Biochemist: The target is the nucleotide exchange factor GrpE from Pseudonocardiaceae: MHDEPGHDDRPPETVDPVEAAPAPETTEEPEPEKAPDPVTELTEAVTALAAEVRQHHERAAARERVIDRLHAEVERLRAGEQNLLLRPITTDLQNLRNDLLHQARTLPAELTRQQVADLLESFALSAEQALERCGSTPISPQAGAEFSAREHRAVRVIPADDPAQHQRIAAVVSDGYLDTMTERVTVPARVHVYRWSEPTAPAEDNSPREGMSADV

The starting minibinder is: GVERYKREAREVIKKIIKIAERWRDPAFVRAMERLAESLKRSDGATLVRYLQGFRKRFAPFAPALIEDASGYMDEVERILRRLDEEEERERRQ

In silico complex, binder last:
Amino acid sequence: MHDEPGHDDRPPETVDPVEAAPAPETTEEPEPEKAPDPVTELTEAVTALAAEVRQHHERAAARERVIDRLHAEVERLRAGEQNLLLRPITTDLQNLRNDLLHQARTLPAELTRQQVADLLESFALSAEQALERCGSTPISPQAGAEFSAREHRAVRVIPADDPAQHQRIAAVVSDGYLDTMTERVTVPARVHVYRWSEPTAPAEDNSPREGMSADV
Amino acid sequence: GVERYKREAREVIKKIIKIAERWRDPAFVRAMERLAESLKRSDGATLVRYLQGFRKRFAPFAPALIEDASGYMDEVERILRRLDEEEERERRQ
Repeated sequence: MHDEPGHDDRPPETVDPVEAAPAPETTEEPEPEKAPDPVTELTEAVTALAAEVRQHHERAAARERVIDRLHAEVERLRAGEQNLLLRPITTDLQNLRNDLLHQARTLPAELTRQQVADLLESFALSAEQALERCGSTPISPQAGAEFSAREHRAVRVIPADDPAQHQRIAAVVSDGYLDTMTERVTVPARVHVYRWSEPTAPAEDNSPREGMSADV
Repeated sequence: GVERYKREAREVIKKIIKIAERWRDPAFVRAMERLAESLKRSDGATLVRYLQGFRKRFAPFAPALIEDASGYMDEVERILRRLDEEEERERRQ
């Protein structure tokens, strides 16, 4: 309805007596603009509600982006903390590699077998120092020591010639490792173990009573 | 007790490091720095084993450095053995 200056229904209501009112539907005045129809009012209310819902979704989305950014920052800080914990161990490994290469380039003209063994053991000590940073301590059994199922794994059984060797370690294949923080054996030492068996005499025990049900 | 011996060992190891720096032996310097760092986590018996192992390692490679540092290395070993004794005493109590 286009605006008529200061008059909502000027031409239609006052001027046309000639318009036959075929089936005058209503005795009502033309709808005044002060009382909008229910469809227009409902449409405006729905539009306002939709705007509010969109605004709430936009604010929720903004908050979710902040939360995501905070979660990413927390994870980045945690990753940085892990790197700080690993950095001394990484440095130890880098230095160990560099030291091995340096020693290889600078070997004396002659080394005794014992000096070579001492050199290798010294590098094993350097690796042991790095393991200590991780809370890992070697389990290093010796031949002749008693086998312990807690700390050792028997990977081969060796027949013993002497009963005193029974369940003694015959040889060490590889060291094990203990986690000092949990006191748990993470890798058992792998060993060969002696077993003594008394020679079995074939002296027969012929018991005729066997599984006979009549025997009570 | 125990911390006093660790501080004393660390000071003597610093003197060994200065000798190794004068000899321009960075592998020796790193070995002694690792020994000093191990004071934080290892007991005296283990530290003696580390010192002796490193000493044997460098003897054929840097005999003059080892001789020059020998007095301080002997002193560190004495301190570490006393550390071991003190740790043993505390365990028995």

Structural biologist: All structures and binding changes here are computed predictions, not measurements.

Biochemist: The binder's Arg41 lies against the target's like-charged Arg133, Arg57 against Ser122 and Phe123, and Phe61 against Leu107, Pro108 and Leu119. What happens to binding with R41Y/R57Y/F61P?

Structural biologist: It is predicted to weaken, and no reliable pose emerges. Proline may disturb the binder's third helix, but any of these mutations could be responsible.

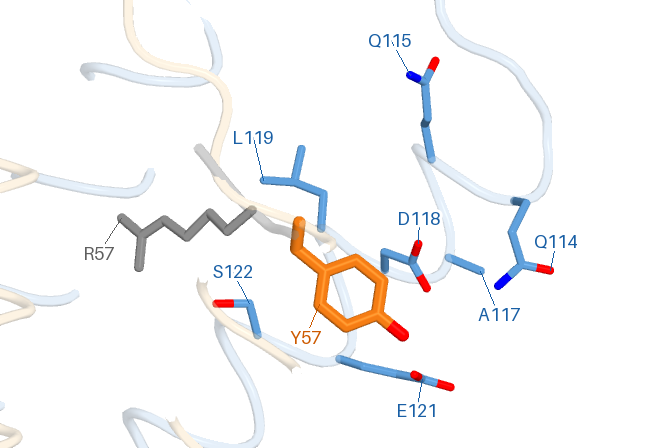
R57Y overlaid on the parent's pose, old side chain gray and new orange, with target Asp118, Leu119 and Ser122 in blue. The close-ups each come from a single predicted structure, whose polar contacts are dashed; the text follows the consensus of the predictions, so the two can differ.

Biochemist: Binder Arg34 forms a salt bridge with target Asp99 and touches Gln129, while Gly53 grazes Ser122 and Leu125. Does R34H/G53L hold on any differently?

Structural biologist: Yes, it loses hold in the model, with no dependable placement. Losing the bridge or crowding the target with leucine might explain it.

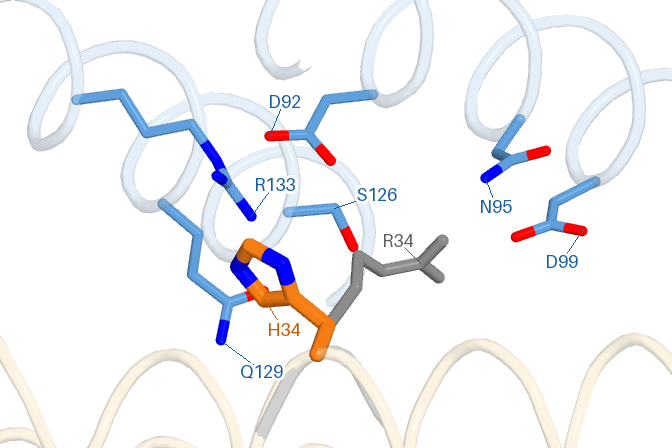
R34H on the parent's pose, near target Asp99 and Gln129.

Biochemist: Binder Ala27 brushes target Asp99, Arg49 pairs with Glu128, and Tyr50 lies across Leu125, Glu128, Gln129 and Glu132, hydrogen-bonding to the last. Would A27S/R49D/Y50A beat the parent?

Structural biologist: It is expected to fall short, and its pose is uncertain. Plausible costs are the missing ring and an aspartate facing the target's Glu128.

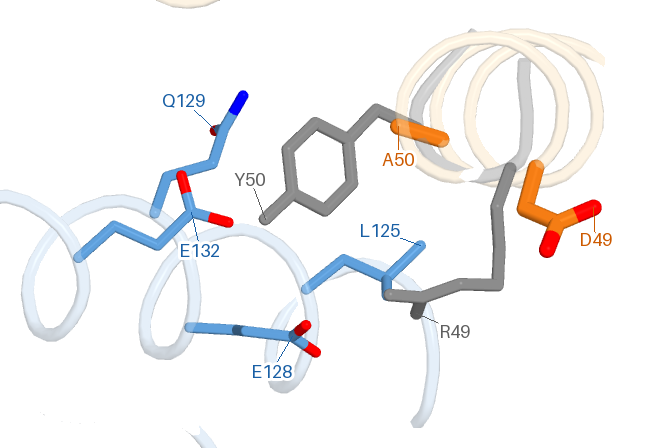
Y50A and R49D on the parent's pose, near target Leu125, Glu128 and Glu132.

Biochemist: Suppose A27F alone replaces that alanine beside target Asp99. Is binding predicted to drop?

Structural biologist: Yes, it is. There is no trustworthy pose, so the contacts cannot tell us why.

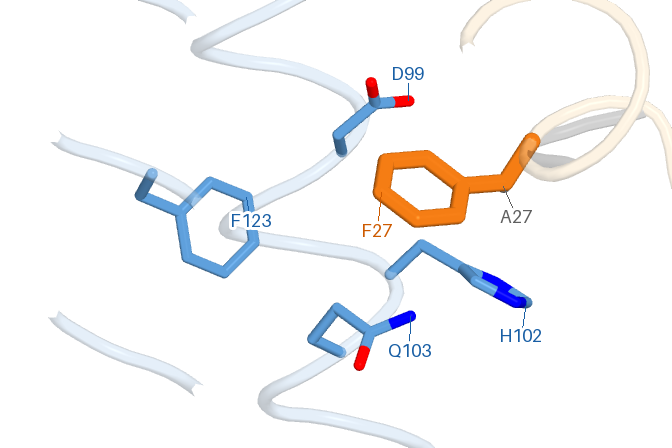
A27F on the parent's pose, near target Asp99 and His102.

Biochemist: Binder Arg30 touches target Asn95 and bridges to Asp99, while Phe61 meets the hydrophobic patch around Pro108. Does binding survive R30E/F61L intact?

Structural biologist: No, predicted binding weakens, with no clear docking. Glutamate may repel the target's Asp99, though its effect isn't separated from leucine's.

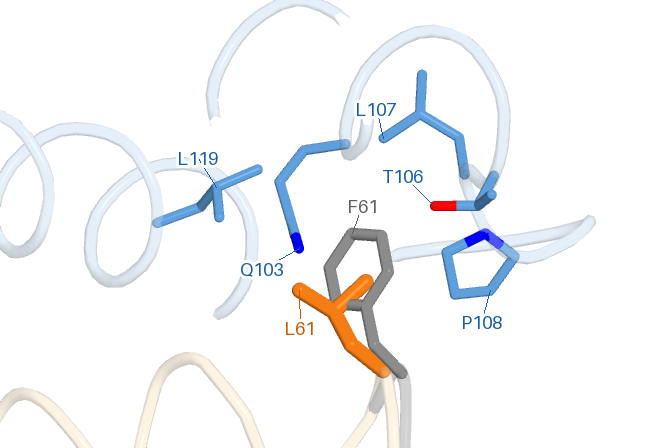
F61L on the parent's pose, near target Leu107, Pro108 and Leu119.

Biochemist: Binder Glu37 skims target Arg133, and Arg49 has its bridge to Glu128. Should E37A/R49H keep, gain or lose binding?

Structural biologist: It is expected to lose binding. The arrangement is unresolved, but a shorter, mostly neutral histidine probably cannot maintain that bridge.

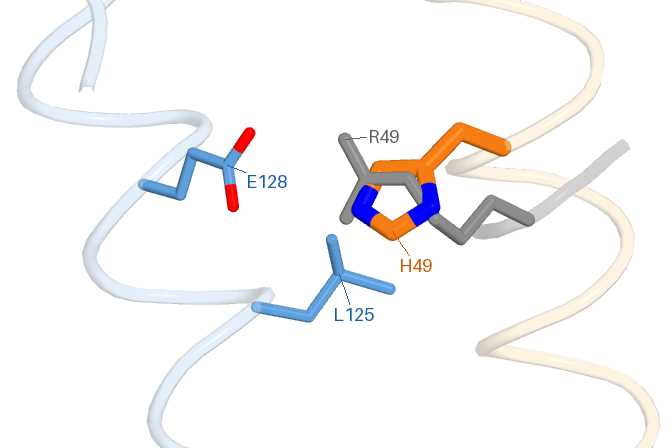
R49H with target Leu125 and Glu128.

Biochemist: What happens with Y50N alone, replacing the binder tyrosine that spans target Leu125, Glu128, Gln129 and Glu132?

Structural biologist: Computed binding gets weaker, without a convincing pose. Asparagine can hydrogen-bond, but it likely lacks the reach and broad surface needed here.

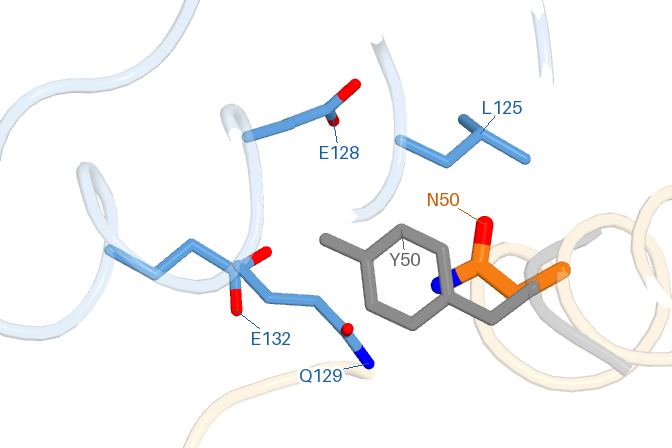
Y50N on the parent's pose, near target Leu125, Gln129 and Glu132.

Biochemist: Binder Arg34 contacts target Asp99 and Gln129, Arg41 meets Arg133, and Phe58 has no lasting target contact. Would R34F/R41Y/F58L outdo the parent?

Structural biologist: No, it falls short in the prediction, so the starting design remains the parent. With no reliable complex, the cause stays open.

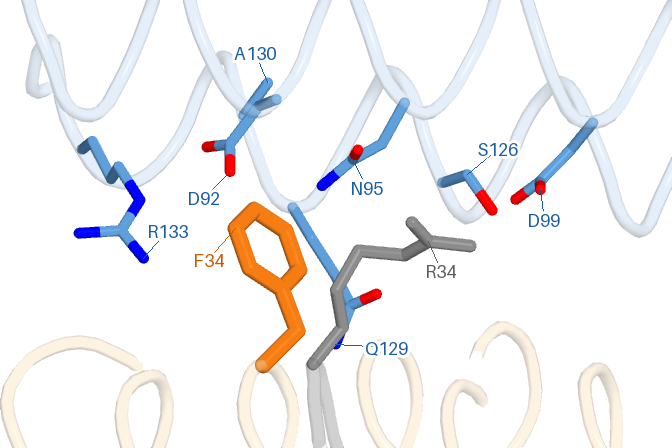
R34F with target Asp99, Gln129 and Arg133.

Biochemist: Binder Thr46 only just reaches target Glu132. Is binding predicted to drop with T46R?

Structural biologist: No, it is predicted to rise sharply, and this becomes the parent. Arg46 forms a salt bridge with target Glu128, and binder Arg57 gains contact with Gln103 and hydrogen bonds to Ser122. A long, positive side chain seems to suit an acidic patch that threonine could hardly reach.

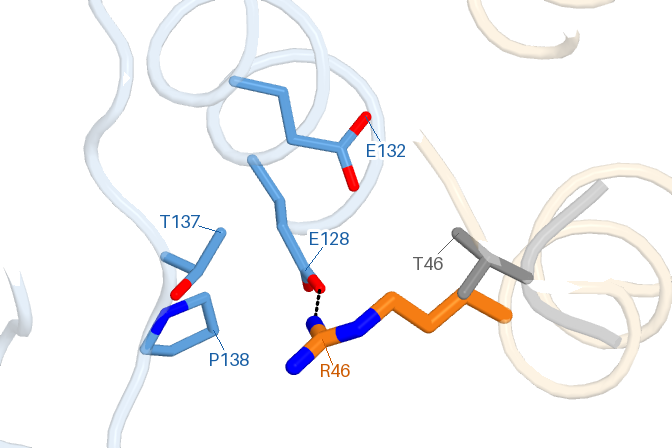
T46R with target Glu128, Glu132 and Pro138.

Biochemist: Binder Gly53 lightly touches target Ser122 and Leu125, and Pro60 rests on Leu111. Does binding survive G53I/P60L?

Structural biologist: No, modelled binding weakens greatly. Ile53 meets target Glu121, Ser122 and Leu125, and Leu60 adds Gln115. Despite new hydrogen bonds elsewhere, binder Tyr50 loses Gln129 and Arg57 loses its bond to Ser122's backbone. Branched isoleucine may wedge the helices apart, though it isn't tested alone.

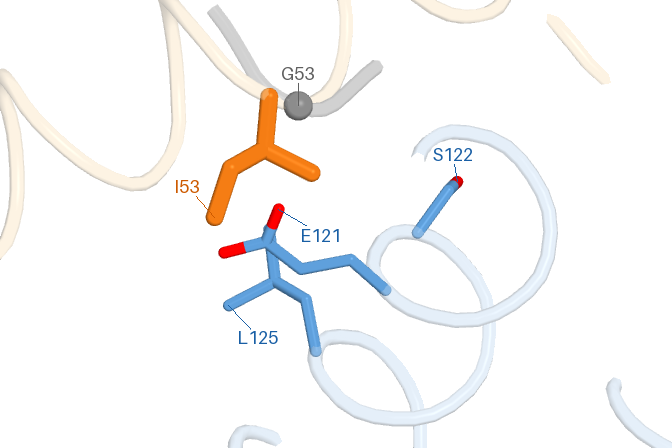
G53I with target Glu121, Ser122 and Leu125.

Biochemist: In this parent, Ala27 still grazes target Asp99. Is A27F expected to keep, gain or lose binding here?

Structural biologist: The predicted loss is large. No credible pose appears, so the reason is unclear, but the binder's Arg46 evidently doesn't rescue this mutation.

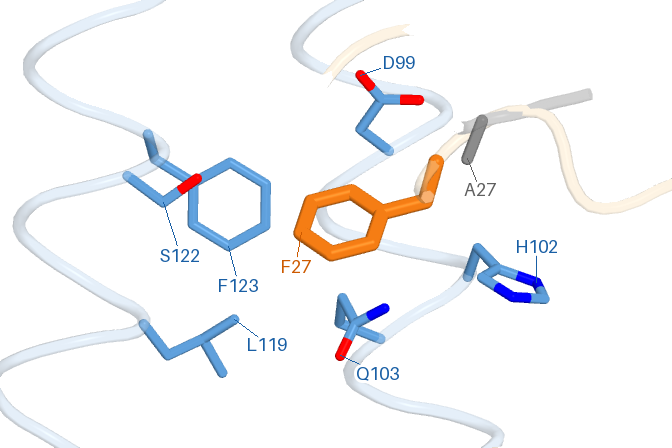
A27F with target Asp99, His102 and Gln103.

Biochemist: Binder Phe54 leans on target Gln129, with Ala27 near Asp99 and Pro60 on Leu111. What happens with A27F/F54Y/P60L?

Structural biologist: Predicted binding improves, and all three carry forward. Phe27 lies against target Asp99 and His102, Tyr54 adds a hydrogen bond to Gln129, and Leu60 reaches both Leu111 and Gln115. The new hydroxyl may help settle a pose that accommodates Phe27, but the gain belongs to the combination.

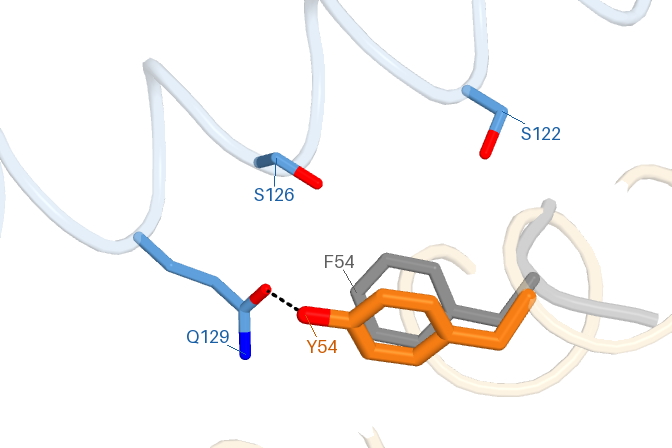
F54Y with target Ser122, Ser126 and Gln129.

Biochemist: Binder Arg34 now hydrogen-bonds to the backbone of target Ser126. Does R34D change the hold?

Structural biologist: Not really; it is predicted to be about the same, and the parent stays. Asp34 bridges to target Arg133 and bonds through its own backbone to Gln129, perhaps offsetting the lost contact.

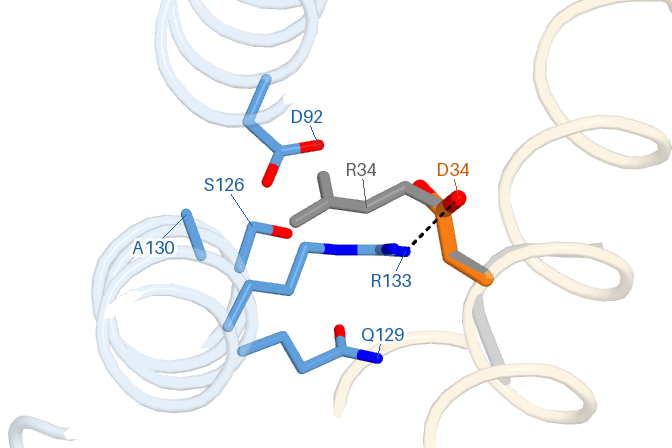
R34D with target Ser126, Gln129 and Arg133.

Biochemist: Binder Tyr50 bonds to target Glu132, and Tyr54 to Gln129. Arg57 bonds to Ser122 and Ser126 while touching Gln103, Leu119 and Phe123. Would Y50N/Y54K/R57F beat the parent?

Structural biologist: It is predicted to fall far short, with no settled pose. Removing both tyrosines and the arginine probably strips packing and hydrogen bonds from the center of the interface.

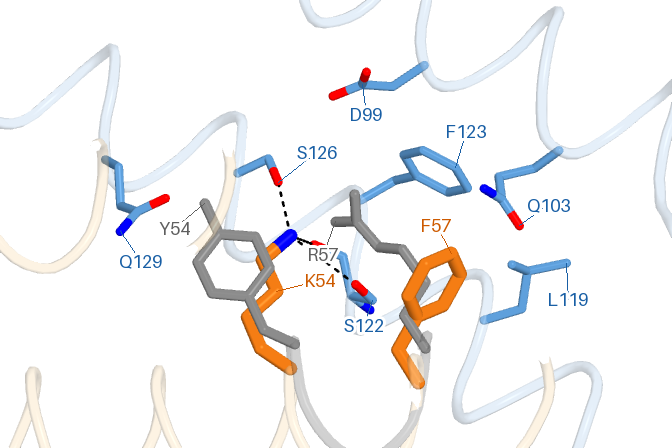
R57F and Y54K with target Ser122, Phe123, Ser126 and Gln129.

Biochemist: Binder Phe27 contacts target Asp99 and His102, and Gly53's backbone bonds to Ser122. Is binding predicted to drop with F27H/G53A?

Structural biologist: No, it is predicted to stay level, so the parent is unchanged. His27 keeps target His102 and hydrogen-bonds to Asp99, while Ala53 keeps the backbone bond and nestles against Ser122. A polar ring and a small methyl group appear tolerable together.

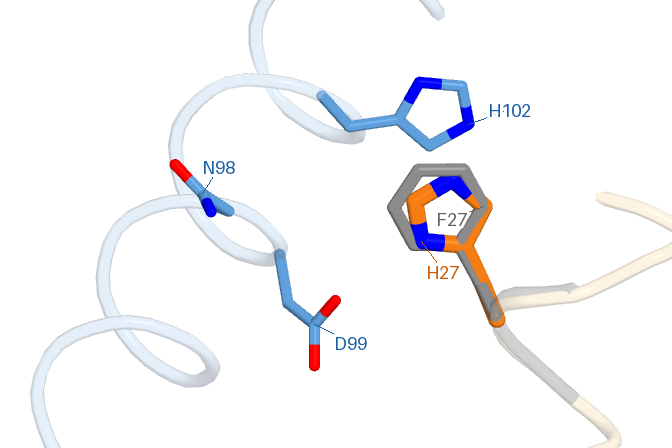
F27H with target Asn98, Asp99 and His102.

Biochemist: Binder Arg34 bonds to target Ser126's backbone, and Phe61 covers Gln103, Thr106, Leu107, Pro108 and Leu119. Does binding survive R34F/F61S?

Structural biologist: Yes, it improves in the model, making this the parent. Phe34 lies over target Gln129, Ala130 and Arg133, whereas Ser61 merely brushes Gln103 and Thr106. Binder Glu37 now rests on Arg133, Lys56 bridges to Asp118, and Leu60 reaches Pro108. These gains may outweigh the lost ring, though neither mutation is isolated.

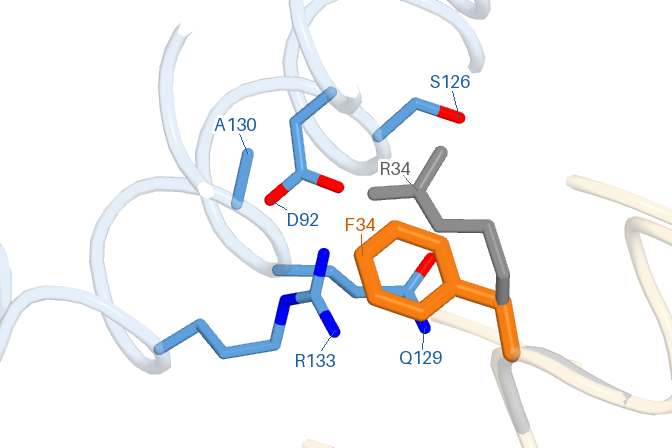
R34F with target Gln129, Ala130 and Arg133.

Biochemist: Binder Arg30 bridges to target Asp99, Arg49 bridges to Glu128, and Arg57 bonds to Gln103, Ser122 and Ser126. Should R30V/R49K/R57K keep, gain or lose binding?

Structural biologist: It is expected to lose a great deal. Val30 keeps only target Asn95, and Lys49 scarcely reaches Leu125. Lys57 bridges to Asp99 but loses those hydrogen bonds. Charge alone may not replace arginine's reach and multiple donors, although valine could share the blame.

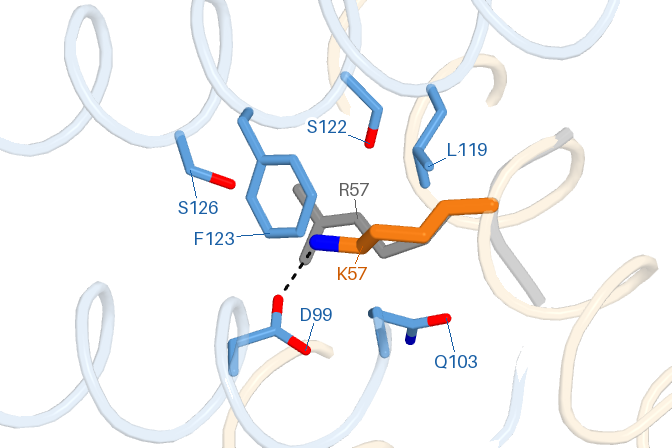
R57K with target Asp99, Ser122, Phe123 and Ser126.

Biochemist: Which design ranks highest overall?

Structural biologist: The one carrying A27F/R34F/T46R/F54Y/P60L/F61S, predicted to bind far better than the start: GVERYKREAREVIKKIIKIAERWRDPFFVRAMEFLAESLKRSDGARLVRYLQGYRKRFALSAPALIEDASGYMDEVERILRRLDEEEERERRQ

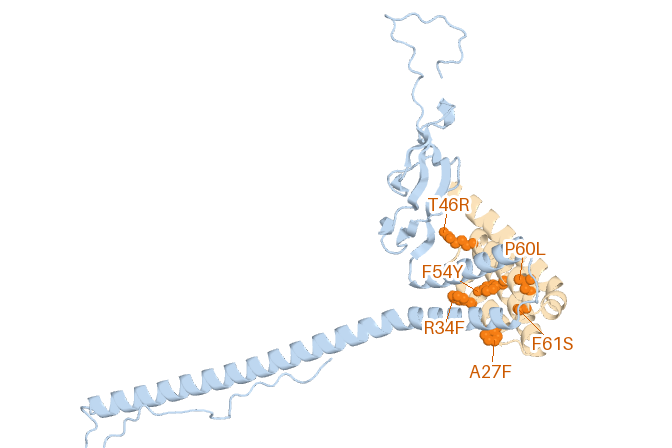
The final complex, target pale blue and binder pale orange, with side chains that differ from the start as orange spheres.

Biochemist: What does this target want from a binder?

Structural biologist: The predictions favor long, positive side chains facing its acidic residues. Binder Arg46, beside target Glu128 and Glu132, is the only gain traced to a single mutation. Binder Arg49, Arg30 and Lys56 likewise pair with Glu128, Asp99 and Asp118, respectively.

At the center, they favor side chains that both pack and hydrogen-bond: binder Tyr50 by target Glu128 and Glu132, Tyr54 by Gln129, and Arg57 by Ser122 and Ser126. Binder Leu60 covers the hydrophobic patch around target Leu111.

Other binder positions depend on context. Position 34 accepts arginine or aspartate, or phenylalanine alongside Ser61. Phenylalanine at 27 lowers predicted binding when added alone, yet is accepted with Tyr54 and Leu60.

The predictions argue against shrinking the binder's Tyr50. More tentatively, since these mutations come in combinations, they also disfavor acids at 30 or 49, bulky residues at 53, proline at 61 and replacing Arg57.